The target is a bacterial resolvase-like protein.

Target sequence: MTGLKIGYARVSTTGQDLTAQREGLIAFGVHPDEVYVDHGLTGTNRTRPGLREALAAVRSGDTLVVTKLDRLARSLPDARNIADELTTKGVTLSIGGS

Starting binder sequence: SEFEELVKLAEEAIKAFEEKYKKGMSVDEAIKDLVKRVKKVVRKLKSKQEAKLFIFMVFEGVKDYLKENNLSRYEDILLKDLEEIFREAEKELQ

Structure prediction before any mutation:
């Protein structure tokens, strides 16, 4: 069985941005029920429940599809942690959508 | 993975900058050396998003090091040089 595509988007507070990123992920083959979202508000909240849910959903052989690679990590240590988790889980990262 | 490799390359560039400064290279010369190293990596990247993330990680790591060593006055020069690398790369990347 081939792996699934799990989508992750970090969106602004506008509904137009959410719709655009969601549609981009779906066009890449992500099922609508497998799109996870965090809002990139001006706040200082460093928890990213959408990313955590996406990382919890992926299994070995799956692909994590992100709309904006440069919005995936907030710092170098954060990027290292995400990279380590994806490698440990055997999950491929793909850039999808616009 | 390609994402892990990008992170590794950024870590290596930052470490090289730190080591050269620790060995007595002036901060101006260390920034010039860093710029050359960053250009080499960016030429090999596949996309604008990869270049943007790589440059962001390098900038953040070197900026933090500059602050720790009371060299914050060089942050603007660092930013300007790294942004120029990204602008040049944008012309050739998707």
């Amino acid at each position: 069985m081939t792996g699934l595509k799990i989508g992750y988007a970090r969106v602004s507070t506008t509904g137009q941005d959410l719709t655009a990123q969601r549609e981009g992920l779906i066009a890449f083959g992500v099922h609508p029920d497998e799109v996870y979202v965090d809002h990139g508000l001006t706040g200082t909240n460093r928890t990213r429940p959408g990313l955590r849910e996406a990382l919890a959903a992926v299994r070995s052989g799956d692909t994590l599809v992100v709309t904006k690679l440069d919005r995936l990590a907030r710092s170098l240590p954060d990027a290292r942690n995400i990279a380590d988790e994806l490698t440990t889980k055997g999950v491929t990262l793909s850039i999808g959508g616009s | 993975s390609e994402f892990e490799e990008l992170v590794k390359l950024a870590e290596e560039a930052i470490k090289a900058f730190e080591e050269k400064y620790k060995k007595g290279m002036s901060v101006d010369e260390a920034i010039k050396d860093l710029v050359k190293r960053v250009k080499k990596v960016v030429r090999k990247l596949k996309s604008k998003q990869e270049a943007k993330l790589f440059i962001f990680m390098v900038f953040e790591g070197v900026k933090d090091y500059l602050k720790e060593n009371n060299l914050s006055r060089y942050e603007d020069i660092l930013l300007k040089d790294l942004e120029e690398i990204f602008r040049e790369a944008e012309k050739e990347l998707q």

All structures and binding outcomes described here were predicted by computation, and none has been measured.

## Variant 1: E11M

The mutation E11M, in the binder's first helix, made predicted affinity fall sharply. Glu11 had rested against target Leu76 and formed a salt bridge with target Arg80, whereas the methionine variant could not be placed reliably on the target. Methionine can pack against leucine but cannot pair with a charge, so the salt bridge was probably important. The starting design remained the incumbent.

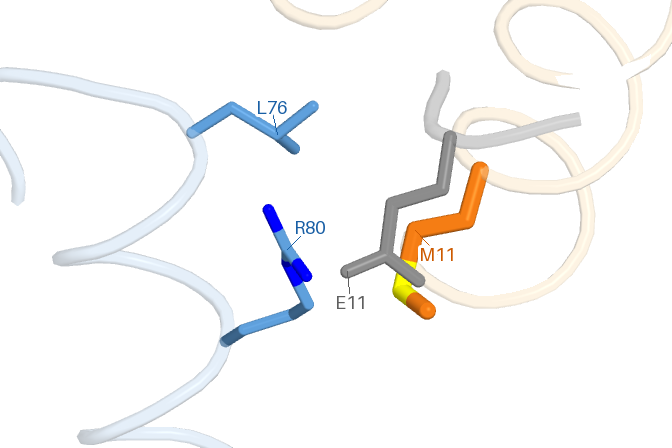
E11M beside target Leu76 and Arg80, with the old side chain in gray, the new one in orange and target residues in blue. Here and below, any dashes link polar atoms that lie close in one sampled model; the discussion ignores those that don't recur across predictions.

## Variant 2: L53D

L53D, in the binder's third helix, gave a better predicted binder. Leu53 had lain against target Leu69 and Asp70, while Asp53 met Leu69 and Ile95. Binder Phe56 gained contact with target Leu69 and Asp70, and binder Phe3 exchanged target Leu72, Ala79 and Ile82 for Ile95. Aspartate is not an obvious partner for hydrophobic side chains, so the benefit may have come from this wider rearrangement. The variant became the incumbent.

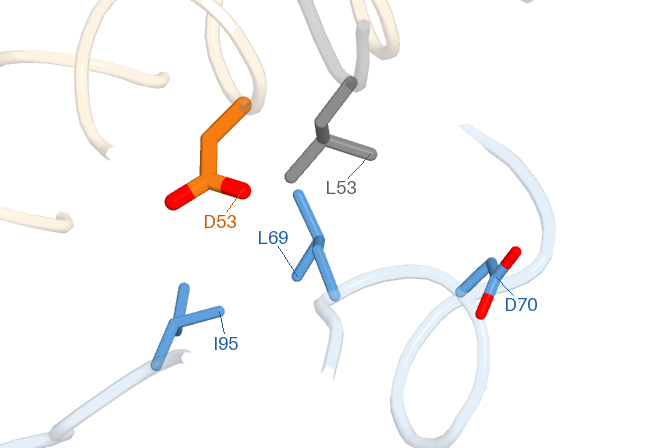
L53D with target Leu69, Asp70 and Ile95.

## Variant 3: K48V/M57L

Predicted affinity rose greatly with K48V/M57L, both in the third helix. Binder position 48 had no consistent contact with the target as either lysine or valine. Leu57 kept the methionine's partners, target Leu69 and Leu76, while binder Phe3 regained target Ala79 and released Ile95. The less flexible leucine may have fitted this hydrophobic surface at a lower entropic cost, but neither mutation was tested alone. Both were carried forward.

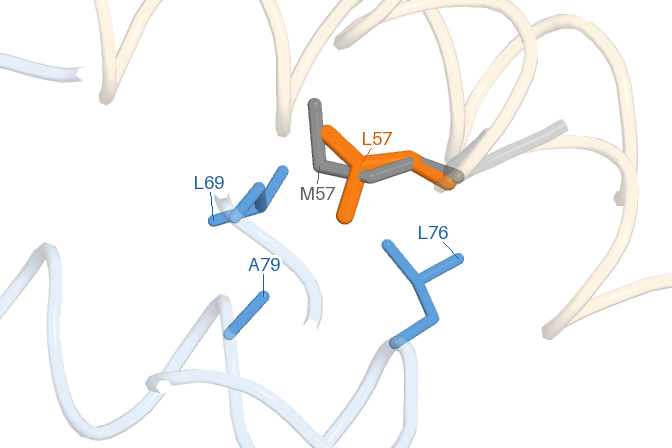
M57L with target Leu69, Leu76 and Ala79.

## Variant 4: A10M

The first-helix variant A10M underperformed the incumbent in silico by a wide margin. Ala10 had only grazed target Leu76, and methionine made fuller contact. However, binder Ile14 lost Leu76, binder Glu4 lost its hydrogen bond to target Thr87, and binder Gln49 moved from target Ile95 to Lys68. Despite some new contacts elsewhere, the longer side chain seemed to unsettle the existing fit.

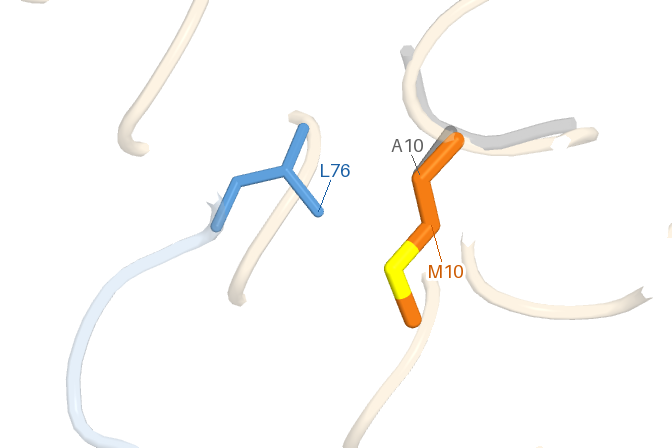
A10M next to target Leu76.

## Variant 5: E60R

Reversing a third-helix charge with E60R left predicted affinity essentially unchanged. Glu60 had been at the edge of contact with target Arg74, and Arg60 formed a hydrogen bond to that residue's backbone. Such a bond may gain little when it replaces bonds to water. The incumbent kept Glu60.

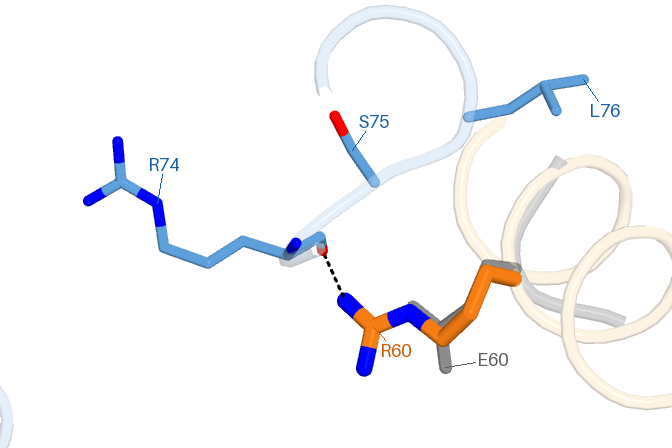
E60R with target Arg74, Ser75 and Leu76.

## Variant 6: F3K

The predicted effect of F3K was strongly negative. From the first helix, Phe3 had reached into a hydrophobic patch formed by target Leu69, Ala79, Ala83 and Leu93. With lysine there, no dependable bound arrangement emerged. The likely cause was the loss of the ring's packing, together with the cost of bringing a charge into nonpolar surroundings.

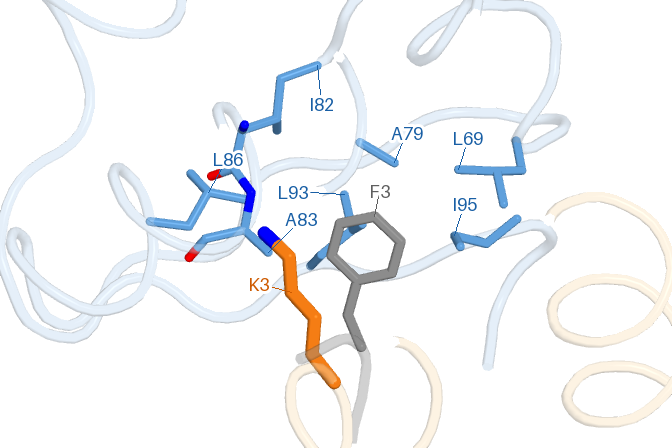
F3K laid onto the incumbent's pose, among target residues including Leu69, Ala79, Ala83 and Leu93.

## Variant 7: K8E

K8E performed about as well as the incumbent in silico and was not retained. At this first-helix position, lysine and glutamate alike only skirted target Arg80. An acid might be expected to attract the arginine, but the side chain was apparently too peripheral for its charge to matter.

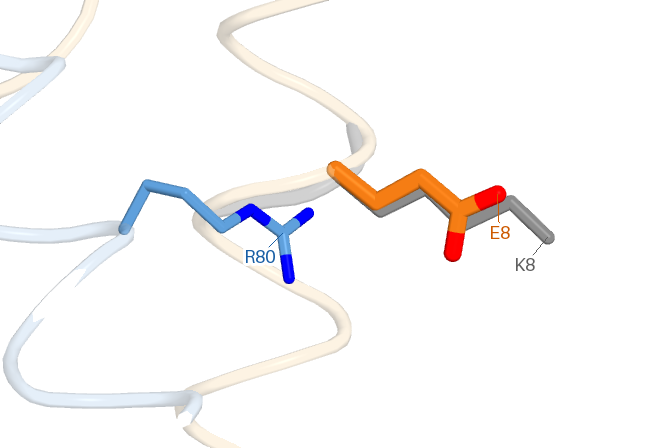
K8E near target Arg80.

## Variant 8: S1P

S1P, at the binder's amino terminus, had a neutral predicted effect. Ser1 had brushed target Thr87, and proline made no lasting contact with the target. So faint an interaction probably contributed little, and the incumbent stood.

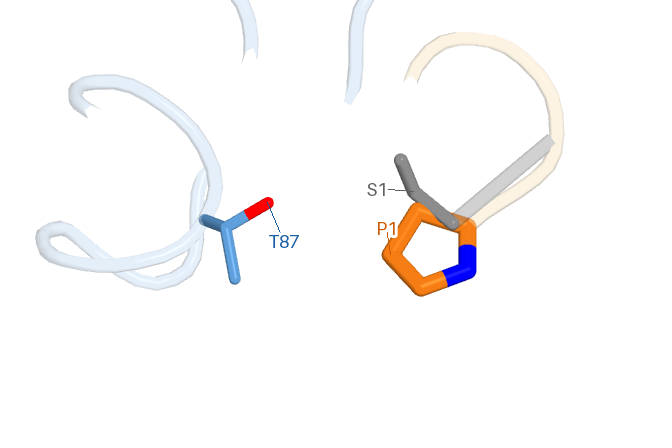
S1P near target Thr87.

## Variant 9: D53L/E60M

The double mutation D53L/E60M produced a much poorer predicted binder. The restored Leu53 touched target Leu69 and Ile95, as aspartate had, while Met60 replaced a marginal contact with target Arg74 by packing against Ser75. Binder Glu4 lost its salt bridge to target Arg80, and binder Gln49 lost target Ile95. The result agreed with the earlier preference for Asp53, although the two mutations' shares in the loss could not be separated.

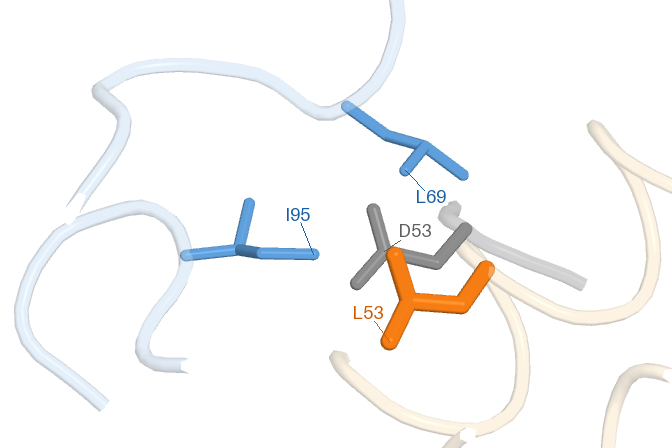
D53L with target Leu69 and Ile95.

## Variant 10: V7I

Predicted affinity fell with V7I, in the first helix. Isoleucine sat against target Ala79 and Arg80 just as valine had, but there were changes elsewhere. Binder Glu4 and Ile14 lost their contacts with target Arg80 and Leu76, respectively, and binder Lys52 came near the like charge of target Lys68. A single added carbon may have been enough to shift a closely fitted helix, and Val7 was kept.

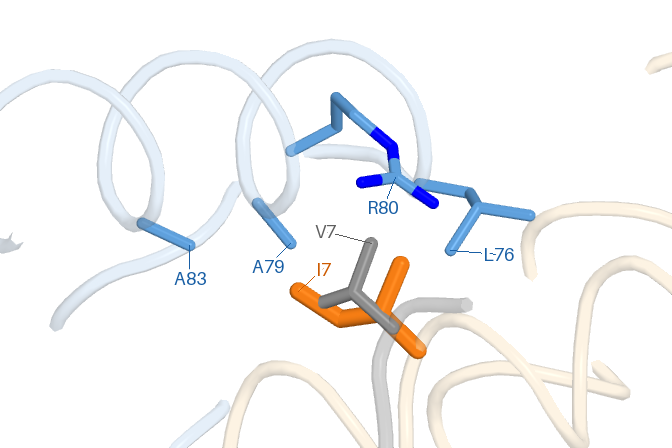
V7I with target Leu76, Ala79, Arg80 and Ala83.

## Variant 11: I14L

I14L, farther along the first helix, outperformed the incumbent in silico. Both isomers leaned on target Leu76, but with Leu14 present, binder Ala10 also settled against it. Leucine branches farther from the backbone than isoleucine and is generally more at home in a helix, which may have allowed a closer fit around Leu76. The mutation joined L53D and K48V/M57L in the new incumbent.

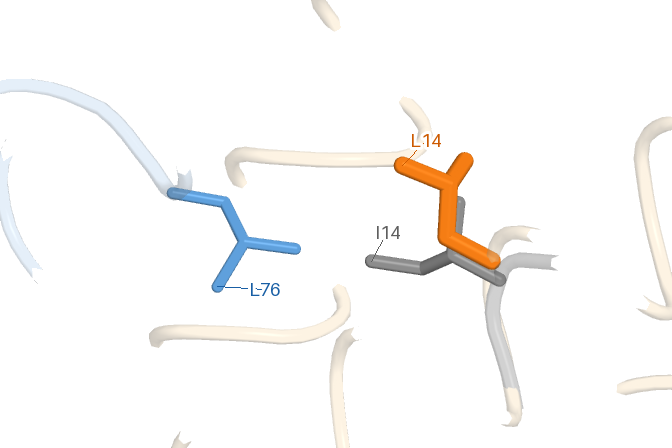
I14L next to target Leu76.

## Variant 12: S1G

With S1G, predicted affinity held steady. Glycine gave up the serine's glancing contact with target Thr87, as proline had, again suggesting that the binder's first residue added little to the interface. The mutation was not kept.

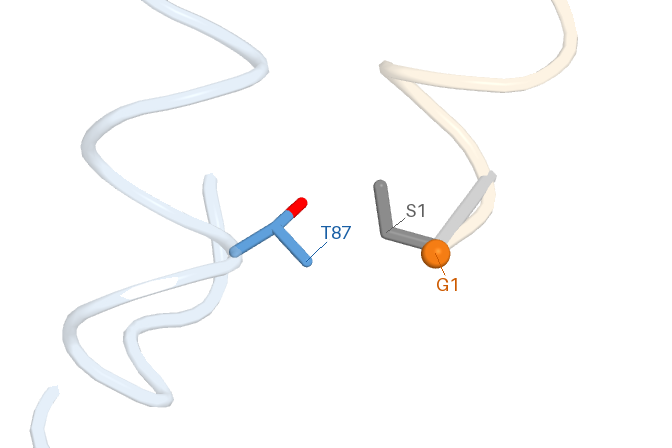
S1G near target Thr87.

## Variant 13: G61A

G61A, in the third helix, was neither a better nor a poorer predicted binder. The added methyl group rested on target Leu76, which Gly61 had scarcely reached, but binder Leu14 lost its own contact with that residue. Gain and loss may have cancelled, and the incumbent retained glycine.

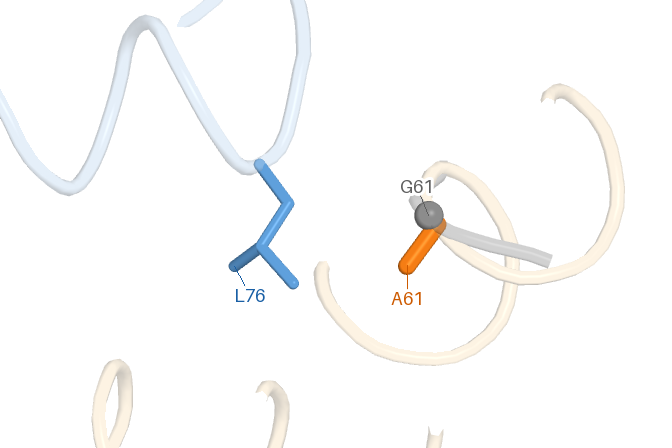
G61A next to target Leu76.

## Variant 14: F3L/L57Y

Together, F3L/L57Y lowered predicted affinity steeply. Leu3 kept target Leu69, Ala83 and Leu93 but traded Ala79 for Ile82. Tyr57 kept target Leu69 and Leu76, added Ser75 and Ala79, and formed a hydrogen bond to the backbone of Ala73. Meanwhile, binder Glu4, Leu14 and Gln49 lost their contacts with target Thr87, Leu76 and Ile95, respectively. A smaller side chain at position 3, a bulkier one at 57, or both could have disturbed the fit.

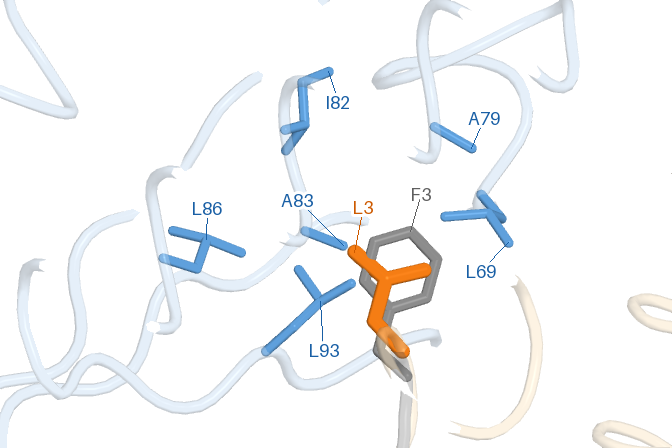
F3L among target residues including Leu69, Ala79, Ile82, Ala83 and Leu93.

## Variant 15: F56V

The predicted effect of F56V was negative. Phe56 had extended from the third helix to cover target Leu69 and Asp70, whereas valine only just reached Leu69. Hydrophobic character alone was apparently insufficient here, and the ring's reach and broad face probably mattered as well.

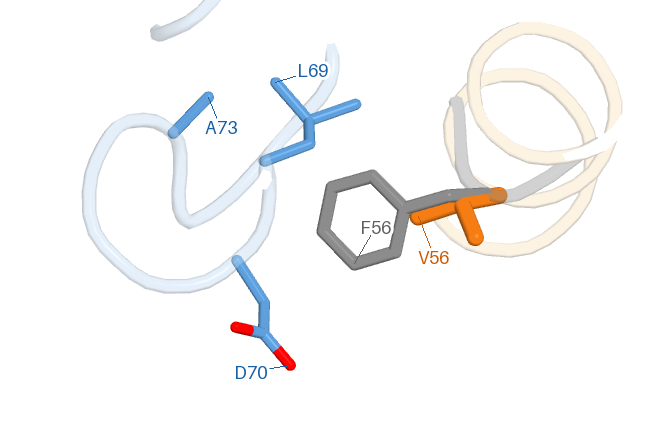
F56V with target Leu69, Asp70 and Ala73.

## Variant 16: E4P

E4P roughly matched the incumbent in silico and was not adopted. Glu4 had formed a salt bridge with target Arg80 and a hydrogen bond with Thr87, but it also lay near the like charge of target Asp84. Proline replaced all this with packing against target Ala83. Relief of repulsion and the new contact may have offset the lost polar bonds, and proline is often tolerated in the first turn of a helix.

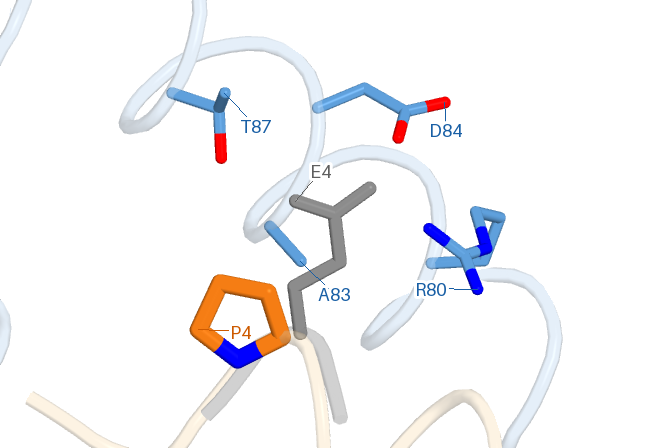
E4P with target Arg80, Ala83, Asp84 and Thr87.

## Variant 17: E11W

E11W yielded a poorer predicted binder. Tryptophan spread across target Leu76, Pro77 and Arg80 but could not reproduce the salt bridge from Glu11 to Arg80. Binder Glu4 also lost its bridge to that arginine while gaining packing against target Thr87, and binder Gln49 lost target Ile95. As with methionine, nonpolar surface seemed an inadequate substitute for the negative charge at position 11.

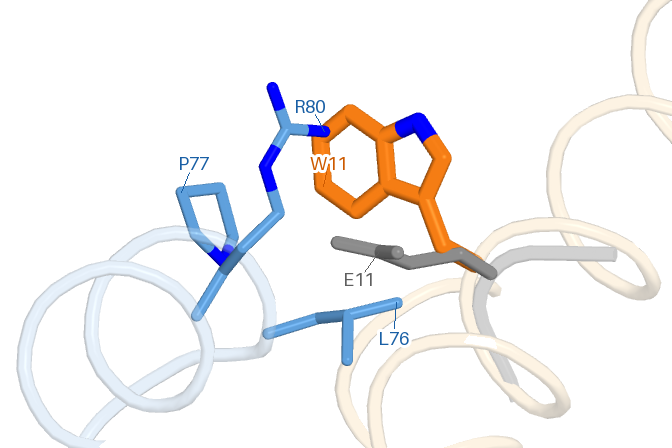
E11W with target Leu76, Pro77 and Arg80.

## Variant 18: F3W/A10Y

Predicted affinity dropped far below the incumbent's with F3W/A10Y. Phe3 had occupied the patch around target Leu69 and Ala83, and Ala10 had lain against target Leu76, but the variant had no credible placement from which to read new contacts. Enlarging both residues probably crowded the interface. That would agree with the result for A10M, although neither mutation could be blamed alone.

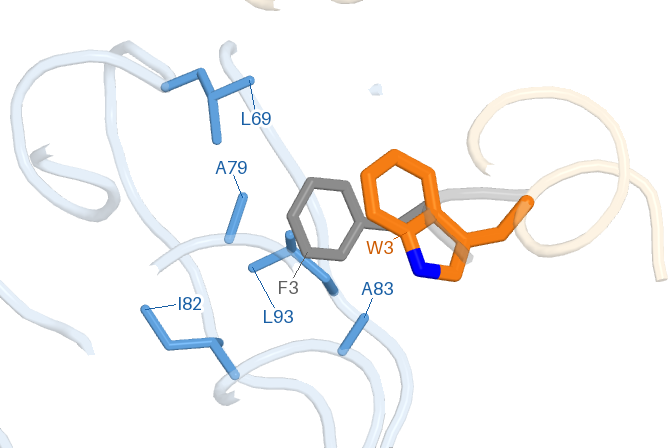
F3W laid onto the incumbent's pose, with target Leu69, Ala79, Ile82, Ala83 and Leu93.

## The resulting design and the target's preferences

The best design overall carried I14L/K48V/L53D/M57L. It was a far better predicted binder than the starting design, and its interface was modelled with confidence.

Final binder sequence: SEFEELVKLAEEALKAFEEKYKKGMSVDEAIKDLVKRVKKVVRKLKSVQEAKDFIFLVFEGVKDYLKENNLSRYEDILLKDLEEIFREAEKELQ

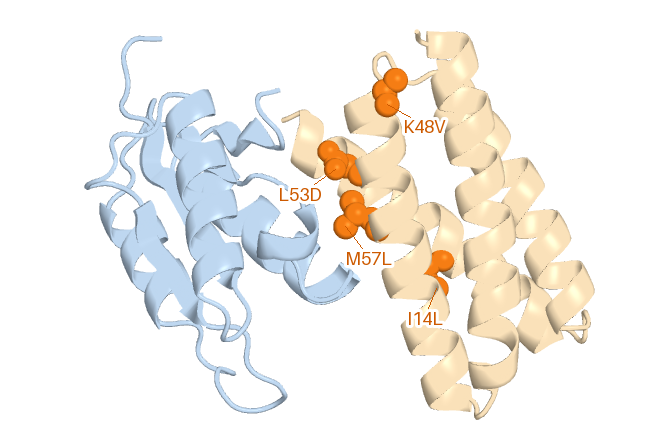
The whole final complex, with the target in pale blue, the binder in pale orange and side chains that differ from the start as orange spheres.

The predictions favored a binder whose first and third helices covered the target's hydrophobic surface around Leu69 and Leu76 with closely sized side chains. Phenylalanine suited binder position 3, against target Leu69, Ala79, Ala83 and Leu93, and position 56, over target Leu69 and Asp70. Valine was preferred to isoleucine at position 7. Target Leu76 was best served by a small Ala10 and by Leu14, along with Leu57, whose predicted benefit was seen only in company with Val48.

Among the binder's polar residues, the predictions favored Glu11, paired with target Arg80, and aspartate over leucine at position 53, a preference its direct contacts did not explain. Binder positions 1, 4, 8, 60 and 61 tolerated the single mutations tried without gain. The predictions argued against placing lysine at position 3, removing the acid at 11, shrinking the side chain at 56 or adding bulk at 7 and 10, even when a larger residue made new contacts of its own.